# Changing side chains in an antibody against a hemerythrin domain protein

The target is the hemerythrin HHE cation binding domain protein from Sphingomonadales.

Target sequence: MMDMTALRGQHEQISLTARQLAQATSDTGTPQSVAALRWSLARQLIAHLALEDRILYPAMQRAPDAAARQTAAQLQGETGALADRFTRYMADWSDDRIAREWSAFCAETRLILAALAERVDRENRTLYPLADQQRRPTPPVARAS

Starting antibody Fv, numbered sequentially along each chain: VH: QVQLQESGPGLVKPSETLSLTCTVSGFSTRLQLLHWVRQAPGKGLEWLGVILLHVATRYNTPFTSRLTISVDTSKNQFSLKLSSVTAADTAVYYCAREYGDSFDHWGQGTLVTVSS VL: EIVLTQSPDFQSVTPKEKVTITCRASQSIGNSLHWYQQKPDQSPKLLIKHASTLESGIPSRFSGSGSGTDFTLTINSLEAEDAATYYCQQDYSPPFTFGQGTKLEIK

Folding the sequences together gives this model.
Amino acid sequence: MMDMTALRGQHEQISLTARQLAQATSDTGTPQSVAALRWSLARQLIAHLALEDRILYPAMQRAPDAAARQTAAQLQGETGALADRFTRYMADWSDDRIAREWSAFCAETRLILAALAERVDRENRTLYPLADQQRRPTPPVARAS
Amino acid sequence: QVQLQESGPGLVKPSETLSLTCTVSGFSTRLQLLHWVRQAPGKGLEWLGVILLHVATRYNTPFTSRLTISVDTSKNQFSLKLSSVTAADTAVYYCAREYGDSFDHWGQGTLVTVSS
Amino acid sequence: EIVLTQSPDFQSVTPKEKVTITCRASQSIGNSLHWYQQKPDQSPKLLIKHASTLESGIPSRFSGSGSGTDFTLTINSLEAEDAATYYCQQDYSPPFTFGQGTKLEIK
């Protein structure tokens, strides 16, 4: 049984790194080195999505609440598209292309960071509260499963 | 149940290309990160690089011109190619899975000797 | 790149004693430091992640502490099977780097 604390902590780390990257790309006229920030964000996102796919979504598929199962299925279906979009962003923007096309890179980064922020916000507002409601509310009892 | 296994030739001649394969089982490669690490005889561990999302790679600085890491997702296989090898590339080569920010599973390692 | 310096390089130790190994980072790395054990002719094995979190299945005589630049691996009441080389590793910033290793042998 998964404690949502770890997943929420990953959201905080992702959001921090995303803000740092947004700040580094805020001036389209002043190229900066962003390779470390981009790779940190990618590692954090992949680890987060993998943990959700392996642990959270299977547990939500077994949840007694039908609305919780349906919400989880919808968001799980969207994970592939987000991962694919982020993969394309990373592959399309080599260090050489970033140096040549800094302004276009900043624009694409703004778009991918907005998509990431929207997904994190939806998980925080809808999915994670539903997951909290499906857990046993208490106690000192021995864990099942 | 997670298993990684390196394979490839144990002897490579100088100036040739070292080529290794890491076969994985017990987990999906879709959202996993795989690293290559090596260890010269009697020496410490040296990180070589990582592949994420099956396409994006990052290499340790001395290897950027010689190293290629790739993946075949249909076979659950990761590959390492290191060109223009010298005796300094003699080492045990490991593949390792990153999960939760650390290297939680390692292959057994394979010794590659560079010798004429 | 971030250099990790371990101390000592080598120590001959008596069973049941407490052993302390240090790792110093060349810049602050928060808690992005992990410890591995490598026995002769074996691959490395994860012991401690994020400076202080014990990996599942690792004996409780192992513990980790520290943050920033100074980190410590402690083995309380050393056992014979703990004879190995120990490495710290950072994942704060690429390239990821390892310490030079600390070899423990049993007297």

Nothing here is measured: all structures and effects on binding are computed predictions.

## Valine in place of heavy-chain Leu33

According to the prediction, the candidate with valine in place of heavy-chain Leu33 binds about as well as the starting design. Leucine, in CDR-H1, rests against the target's Arg43 and Ile46, while the shorter valine reaches only Ile46. The lost contact seems to cost little, but the change is not kept.

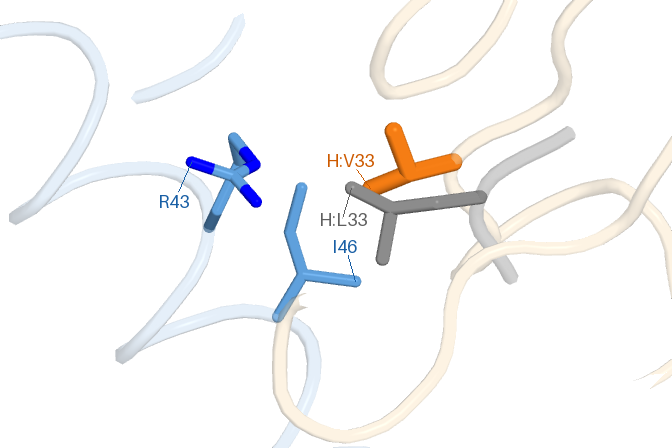
Valine (orange) in place of heavy-chain Leu33 (gray), with target Arg43 and Ile46 (blue). Here and below, any dashes link polar atoms that lie close in one sampled model; the discussion ignores those that don't recur across predictions.

## Lysine in place of heavy-chain Glu98

Here is how lysine in place of heavy-chain Glu98 fares: predicted binding is far worse. The glutamate, in CDR-H3, forms a salt bridge with the target's Arg43. The variant cannot be placed reliably on the target, but swapping attraction for repulsion between positive charges is a likely cause.

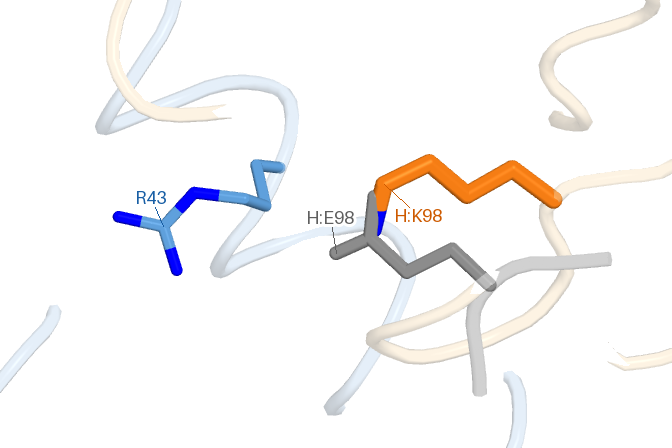
Lysine in place of heavy-chain Glu98, with target Arg43.

## Valine and glycine in place of heavy-chain Leu33 and Glu98

With valine in place of heavy-chain Leu33 and glycine in place of heavy-chain Glu98, modelled affinity falls. Valine again touches only the target's Ile46, and glycine gives up the salt bridge to target Arg43. A new backbone hydrogen bond from heavy-chain Gly100 to that arginine does not compensate. Since valine alone makes little difference, losing the glutamate probably explains the decline.

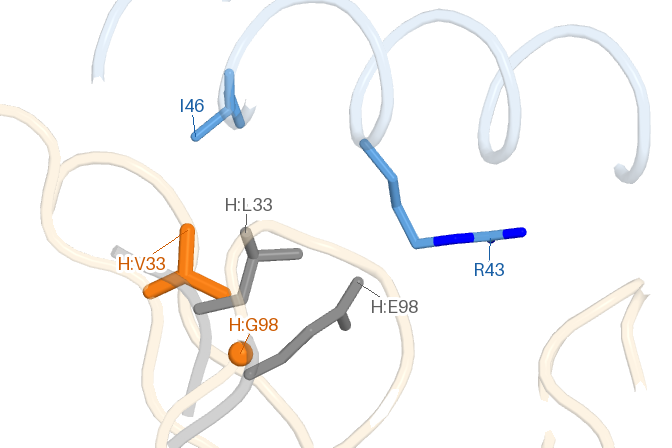
Valine and glycine in place of heavy-chain Leu33 and Glu98, with target Arg43 and Ile46.

## Aspartate in place of heavy-chain Leu33

Aspartate in place of heavy-chain Leu33 makes a far weaker predicted binder than the starting design. No dependable binding arrangement emerges. Although the target's Arg43 is nearby, leucine also covers the nonpolar target Ile46, and burying a charge there may be costly.

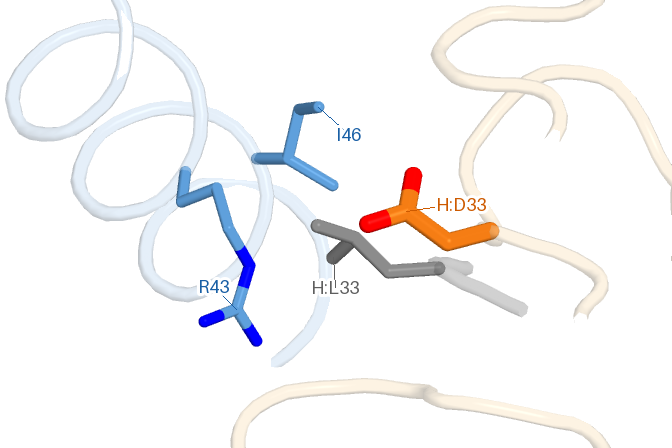
Aspartate in place of heavy-chain Leu33, with target Arg43 and Ile46.

## Leucine and aspartate in place of heavy-chain Ala56 and Tyr99

By the prediction, leucine in place of heavy-chain Ala56 plus aspartate in place of heavy-chain Tyr99 leaves binding about the same. Leucine meets the target's Met90, as alanine does. Aspartate trades tyrosine's packing against target Arg54 for a salt bridge. The changes may each be neutral or may cancel out, and neither is kept.

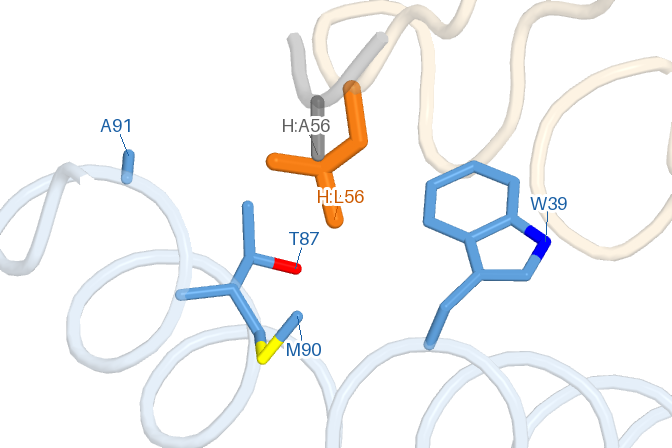
Leucine in place of heavy-chain Ala56, with target Trp39, Thr87, Met90 and Ala91.

## Lysine and tyrosine in place of heavy-chain Leu33 and Leu52

Take lysine in place of heavy-chain Leu33 with tyrosine in place of heavy-chain Leu52: the candidate is expected to bind far worse. Between them, the leucines cover the target's Trp39, Ala42, Arg43 and Ile46. The variant's position is uncertain, so the added charge, the bulkier ring or both could be responsible.

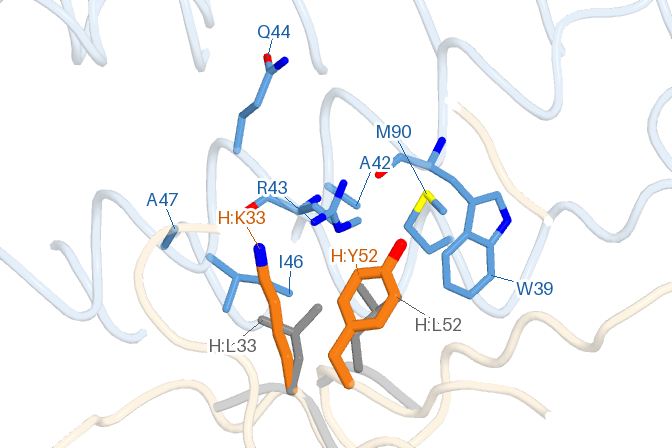
Lysine and tyrosine in place of heavy-chain Leu33 and Leu52, overlaid on the earlier design's pose, with target residues including Trp39, Arg43 and Ile46.

## Glutamine in place of light-chain Phe96

With glutamine in place of light-chain Phe96, computed affinity rises sharply. The phenylalanine, in CDR-L3, lies against the target's Arg43, whereas glutamine only grazes it. The antibody shifts, and heavy-chain Leu31, Leu52 and Tyr99 gain contacts with target Ile46, Arg43 and Ala50, respectively. Heavy-chain Arg97 also moves away from the like-charged target Arg54.

Removing the ring may let the loops settle more favorably, even though heavy-chain Leu33 leaves target Ile46 and light-chain Asp91 loses its backbone hydrogen bond to target Arg43. This candidate becomes the best design so far, and later changes build on it.

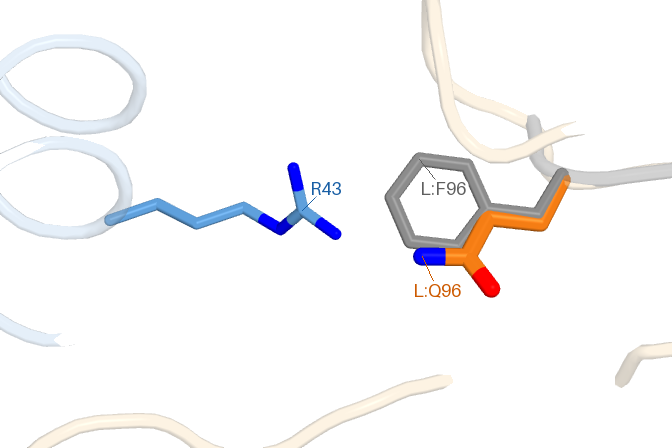
Glutamine in place of light-chain Phe96, with target Arg43 and the old binder overlaid on the new pose.

## Isoleucine in place of heavy-chain Leu33

Isoleucine in place of heavy-chain Leu33 gives a far weaker predicted binder than the best design so far. It keeps the contact with target Arg43 and adds Ile46, while heavy-chain Asp101 gains a salt bridge to that arginine. However, heavy-chain Leu31 loses the target's Ile46, Leu49 and Ala50. A local gain apparently comes at the expense of the surrounding loop.

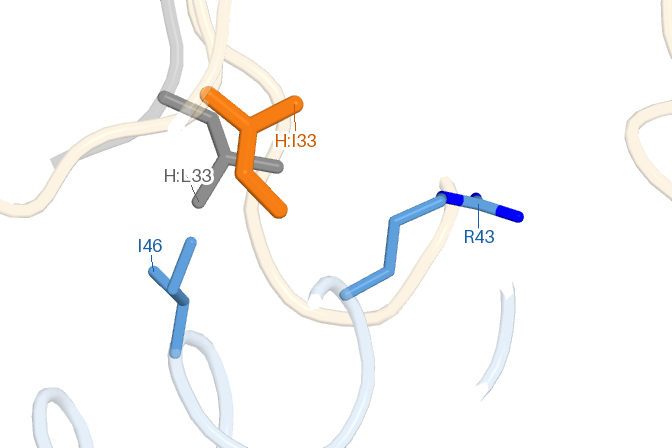
Isoleucine in place of heavy-chain Leu33, with target Arg43 and Ile46.

## Leucine in place of heavy-chain Asp104

According to the prediction, leucine in place of heavy-chain Asp104 makes binding far worse. The aspartate only brushes the target's Arg54, and leucine makes no lasting contact. Yet the antibody shifts, gaining some contacts while heavy-chain Leu52 loses target Trp39 and Arg43. The aspartate may help shape CDR-H3 or balance nearby positive charge.

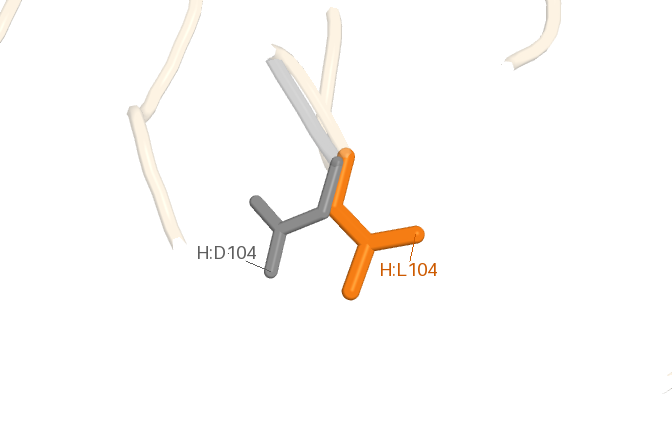
Leucine in place of heavy-chain Asp104, with the old binder overlaid on the new pose and no target residue near enough to draw.

## Phenylalanine in place of heavy-chain Leu31

Here is the result for phenylalanine in place of heavy-chain Leu31: predicted binding is worse. Leucine touches the target's Ile46, Leu49, Ala50 and Asp53. The larger ring gives up target Ile46 and reaches Thr79 and Ala83. The antibody moves, and heavy-chain Arg30 switches its salt bridge from target Asp84 to Asp53. In these surroundings, accommodating the ring seems to cost more than it returns.

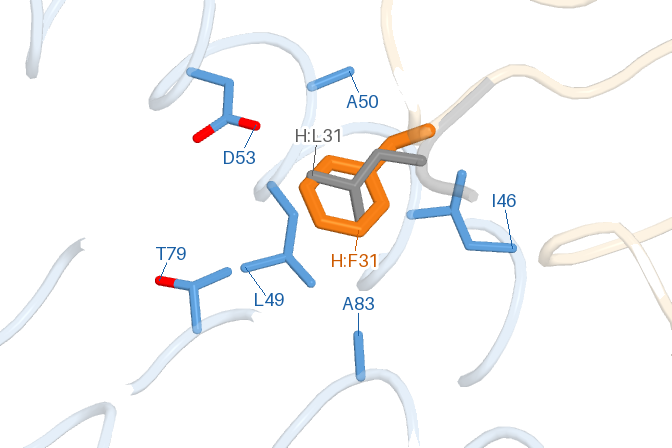
Phenylalanine in place of heavy-chain Leu31, with target Ile46, Leu49, Ala50, Asp53, Thr79 and Ala83.

## Leucine in place of heavy-chain Arg58

With leucine in place of heavy-chain Arg58, modelled affinity drops. Both side chains lie against the target's Trp39, so the contacts alone offer little explanation. One possibility is that arginine's positive charge attracts the face of the aromatic ring, which leucine cannot do.

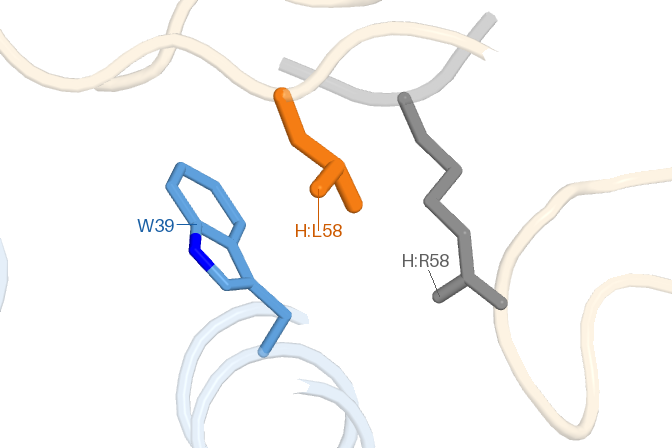
Leucine in place of heavy-chain Arg58, with target Trp39.

## Phenylalanine and valine in place of heavy-chain Leu31 and Leu53

Phenylalanine in place of heavy-chain Leu31, together with valine in place of heavy-chain Leu53, makes a stronger predicted binder than the best design so far. Valine gives up leucine's contacts with the target's Ile46 and Phe86. Phenylalanine now retains target Ile46 while also reaching Thr79 and Ala83. Heavy-chain Thr29 joins in, touching target Ala50 and hydrogen bonding to target Asp53.

Because phenylalanine alone does worse, the smaller valine may be making room for it, though valine is not tried alone. Both changes are carried forward.

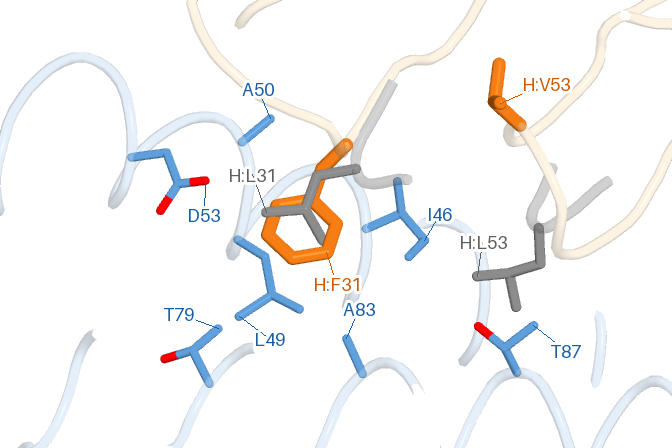
Phenylalanine and valine in place of heavy-chain Leu31 and Leu53, with target residues including Ile46, Asp53, Thr79 and Ala83.

## Alanine in place of heavy-chain Val50

The prediction puts alanine in place of heavy-chain Val50 about level with the best design so far. Either side chain touches the target's Trp39, and light-chain Pro94 now meets that ring too. A smaller nonpolar residue appears sufficient, but valine stays.

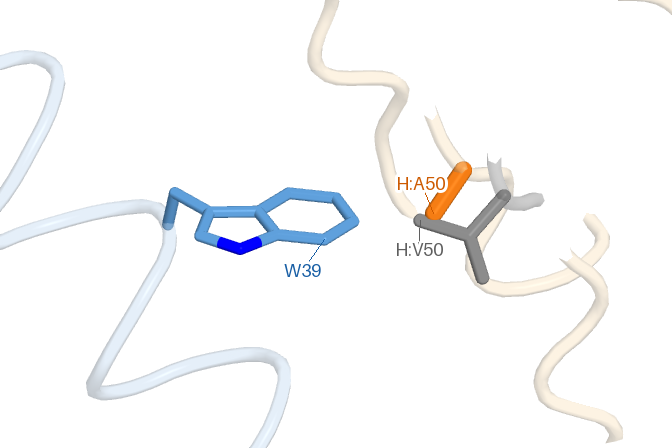
Alanine in place of heavy-chain Val50, with target Trp39.

## Glutamine in place of heavy-chain Tyr99

Consider glutamine in place of heavy-chain Tyr99: the candidate is expected to bind far worse. Tyrosine spans the target's Leu51 and Arg54, while glutamine keeps only Arg54. Heavy-chain Thr29 also loses its hydrogen bond to target Asp53, and heavy-chain Arg30 switches from target Asp84 to Asp53. The broad ring may help steady this design's orientation.

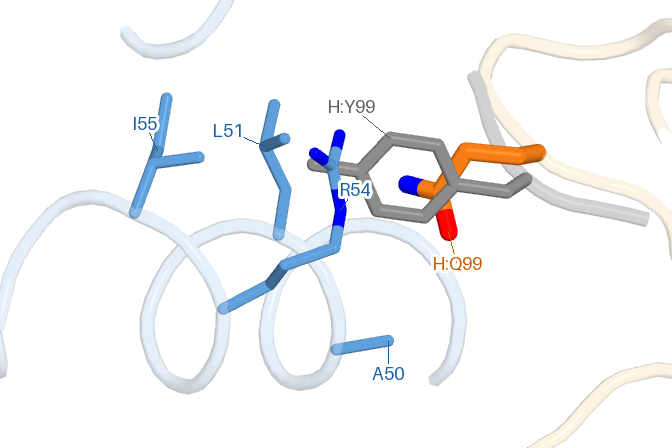
Glutamine in place of heavy-chain Tyr99, with target Ala50, Leu51, Arg54 and Ile55.

## Phenylalanine and tryptophan in place of heavy-chain Leu33 and Arg97

With phenylalanine in place of heavy-chain Leu33 and tryptophan in place of heavy-chain Arg97, computed affinity falls steeply. Phenylalanine adds target Arg43 to leucine's current partners, Ile46 and Ala47. Tryptophan removes a positive charge near target Arg54 but finds no stable contact. Heavy-chain Thr29 loses target Ala50 and Asp53, suggesting that extra bulk at either position disturbs the fit.

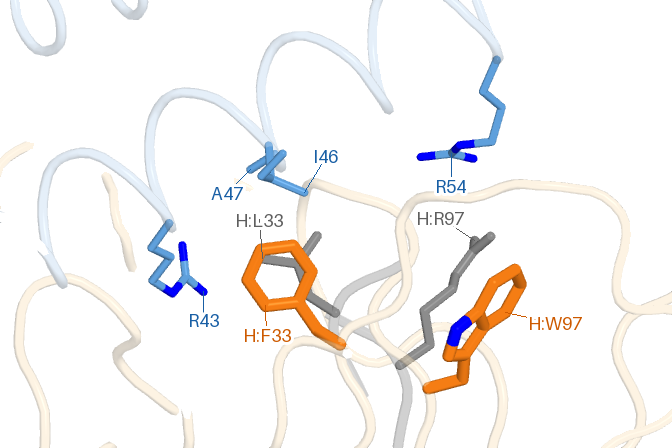
Phenylalanine and tryptophan in place of heavy-chain Leu33 and Arg97, with target Arg43, Ile46, Ala47 and Arg54.

## Serine and glutamate in place of heavy-chain Tyr99 and light-chain Asp91

Serine in place of heavy-chain Tyr99 with glutamate in place of light-chain Asp91 gives a far weaker predicted binder. Serine hydrogen bonds to the target's Arg54 but lacks tyrosine's packing there and on Leu51. Glutamate preserves the salt bridge to target Arg43 without aspartate's packing or backbone hydrogen bond. Heavy-chain Thr29 again loses its contacts, and either change could be responsible.

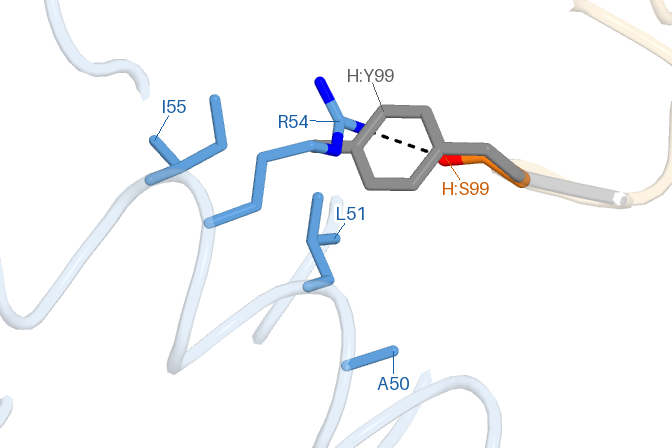
Serine in place of heavy-chain Tyr99, with target Ala50, Leu51, Arg54 and Ile55.

## Isoleucine in place of heavy-chain Val55

According to the prediction, the candidate with isoleucine in place of heavy-chain Val55 binds far worse than the best design so far. Valine sits against the target's Ile46 and Met90, and isoleucine exchanges Met90 for Phe86. Heavy-chain Thr29 comes away from target Ala50 and Asp53, so even one extra carbon in CDR-H2 may unsettle the neighboring loop.

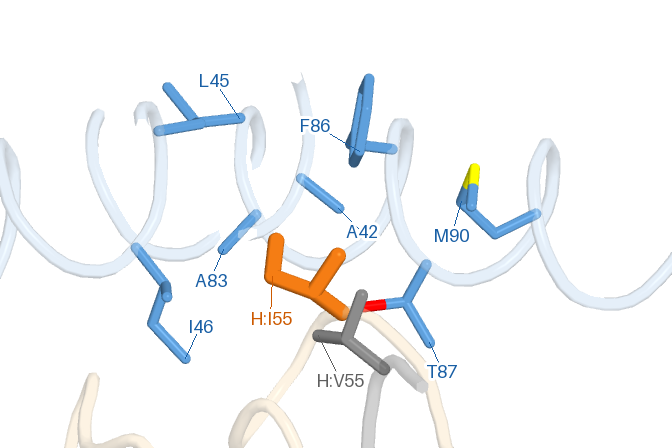
Isoleucine in place of heavy-chain Val55, with target residues including Ile46, Phe86 and Met90.

## The resulting design and what the target wants

The best design overall has glutamine in place of light-chain Phe96, phenylalanine in place of heavy-chain Leu31 and valine in place of heavy-chain Leu53. It is predicted to bind far better than the starting design, with a confidently modelled interface.

Final sequence: VH: QVQLQESGPGLVKPSETLSLTCTVSGFSTRFQLLHWVRQAPGKGLEWLGVILVHVATRYNTPFTSRLTISVDTSKNQFSLKLSSVTAADTAVYYCAREYGDSFDHWGQGTLVTVSS VL: EIVLTQSPDFQSVTPKEKVTITCRASQSIGNSLHWYQQKPDQSPKLLIKHASTLESGIPSRFSGSGSGTDFTLTINSLEAEDAATYYCQQDYSPPQTFGQGTKLEIK

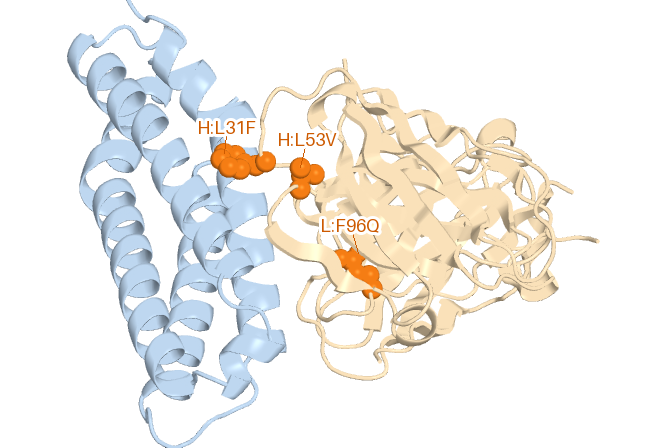
The whole final complex, with the target pale blue, the binder pale orange and side chains that differ from the start as orange spheres.

The predictions favor acidic partners for the target's arginines. Heavy-chain Glu98 and light-chain Asp91 pair with target Arg43, beside which glutamine does better than phenylalanine at light-chain position 96. Heavy-chain Asp104 pairs with target Arg54, while heavy-chain Tyr99 covers that arginine and target Leu51. An aspartate replacing this tyrosine is tolerated in an earlier paired change, perhaps because it supplies a salt bridge.

On the target's nonpolar helical surface, the predictions favor closely sized side chains. Heavy-chain Phe31, Leu33 and Val55 surround target Ile46, with the phenylalanine favored alongside valine at heavy-chain position 53. Target Trp39 is met by heavy-chain Leu52, Ala56, Arg58 and a small nonpolar residue at position 50. Heavy-chain Thr29 and Arg30 add polar links to target Asp53 and Asp84.

The predictions argue against removing or reversing the charge of heavy-chain Glu98, putting a charge at heavy-chain position 33, or replacing heavy-chain Asp104 or Arg58 with leucine. They also disfavor changes that gain a local contact while loosening CDR-H1 from the target.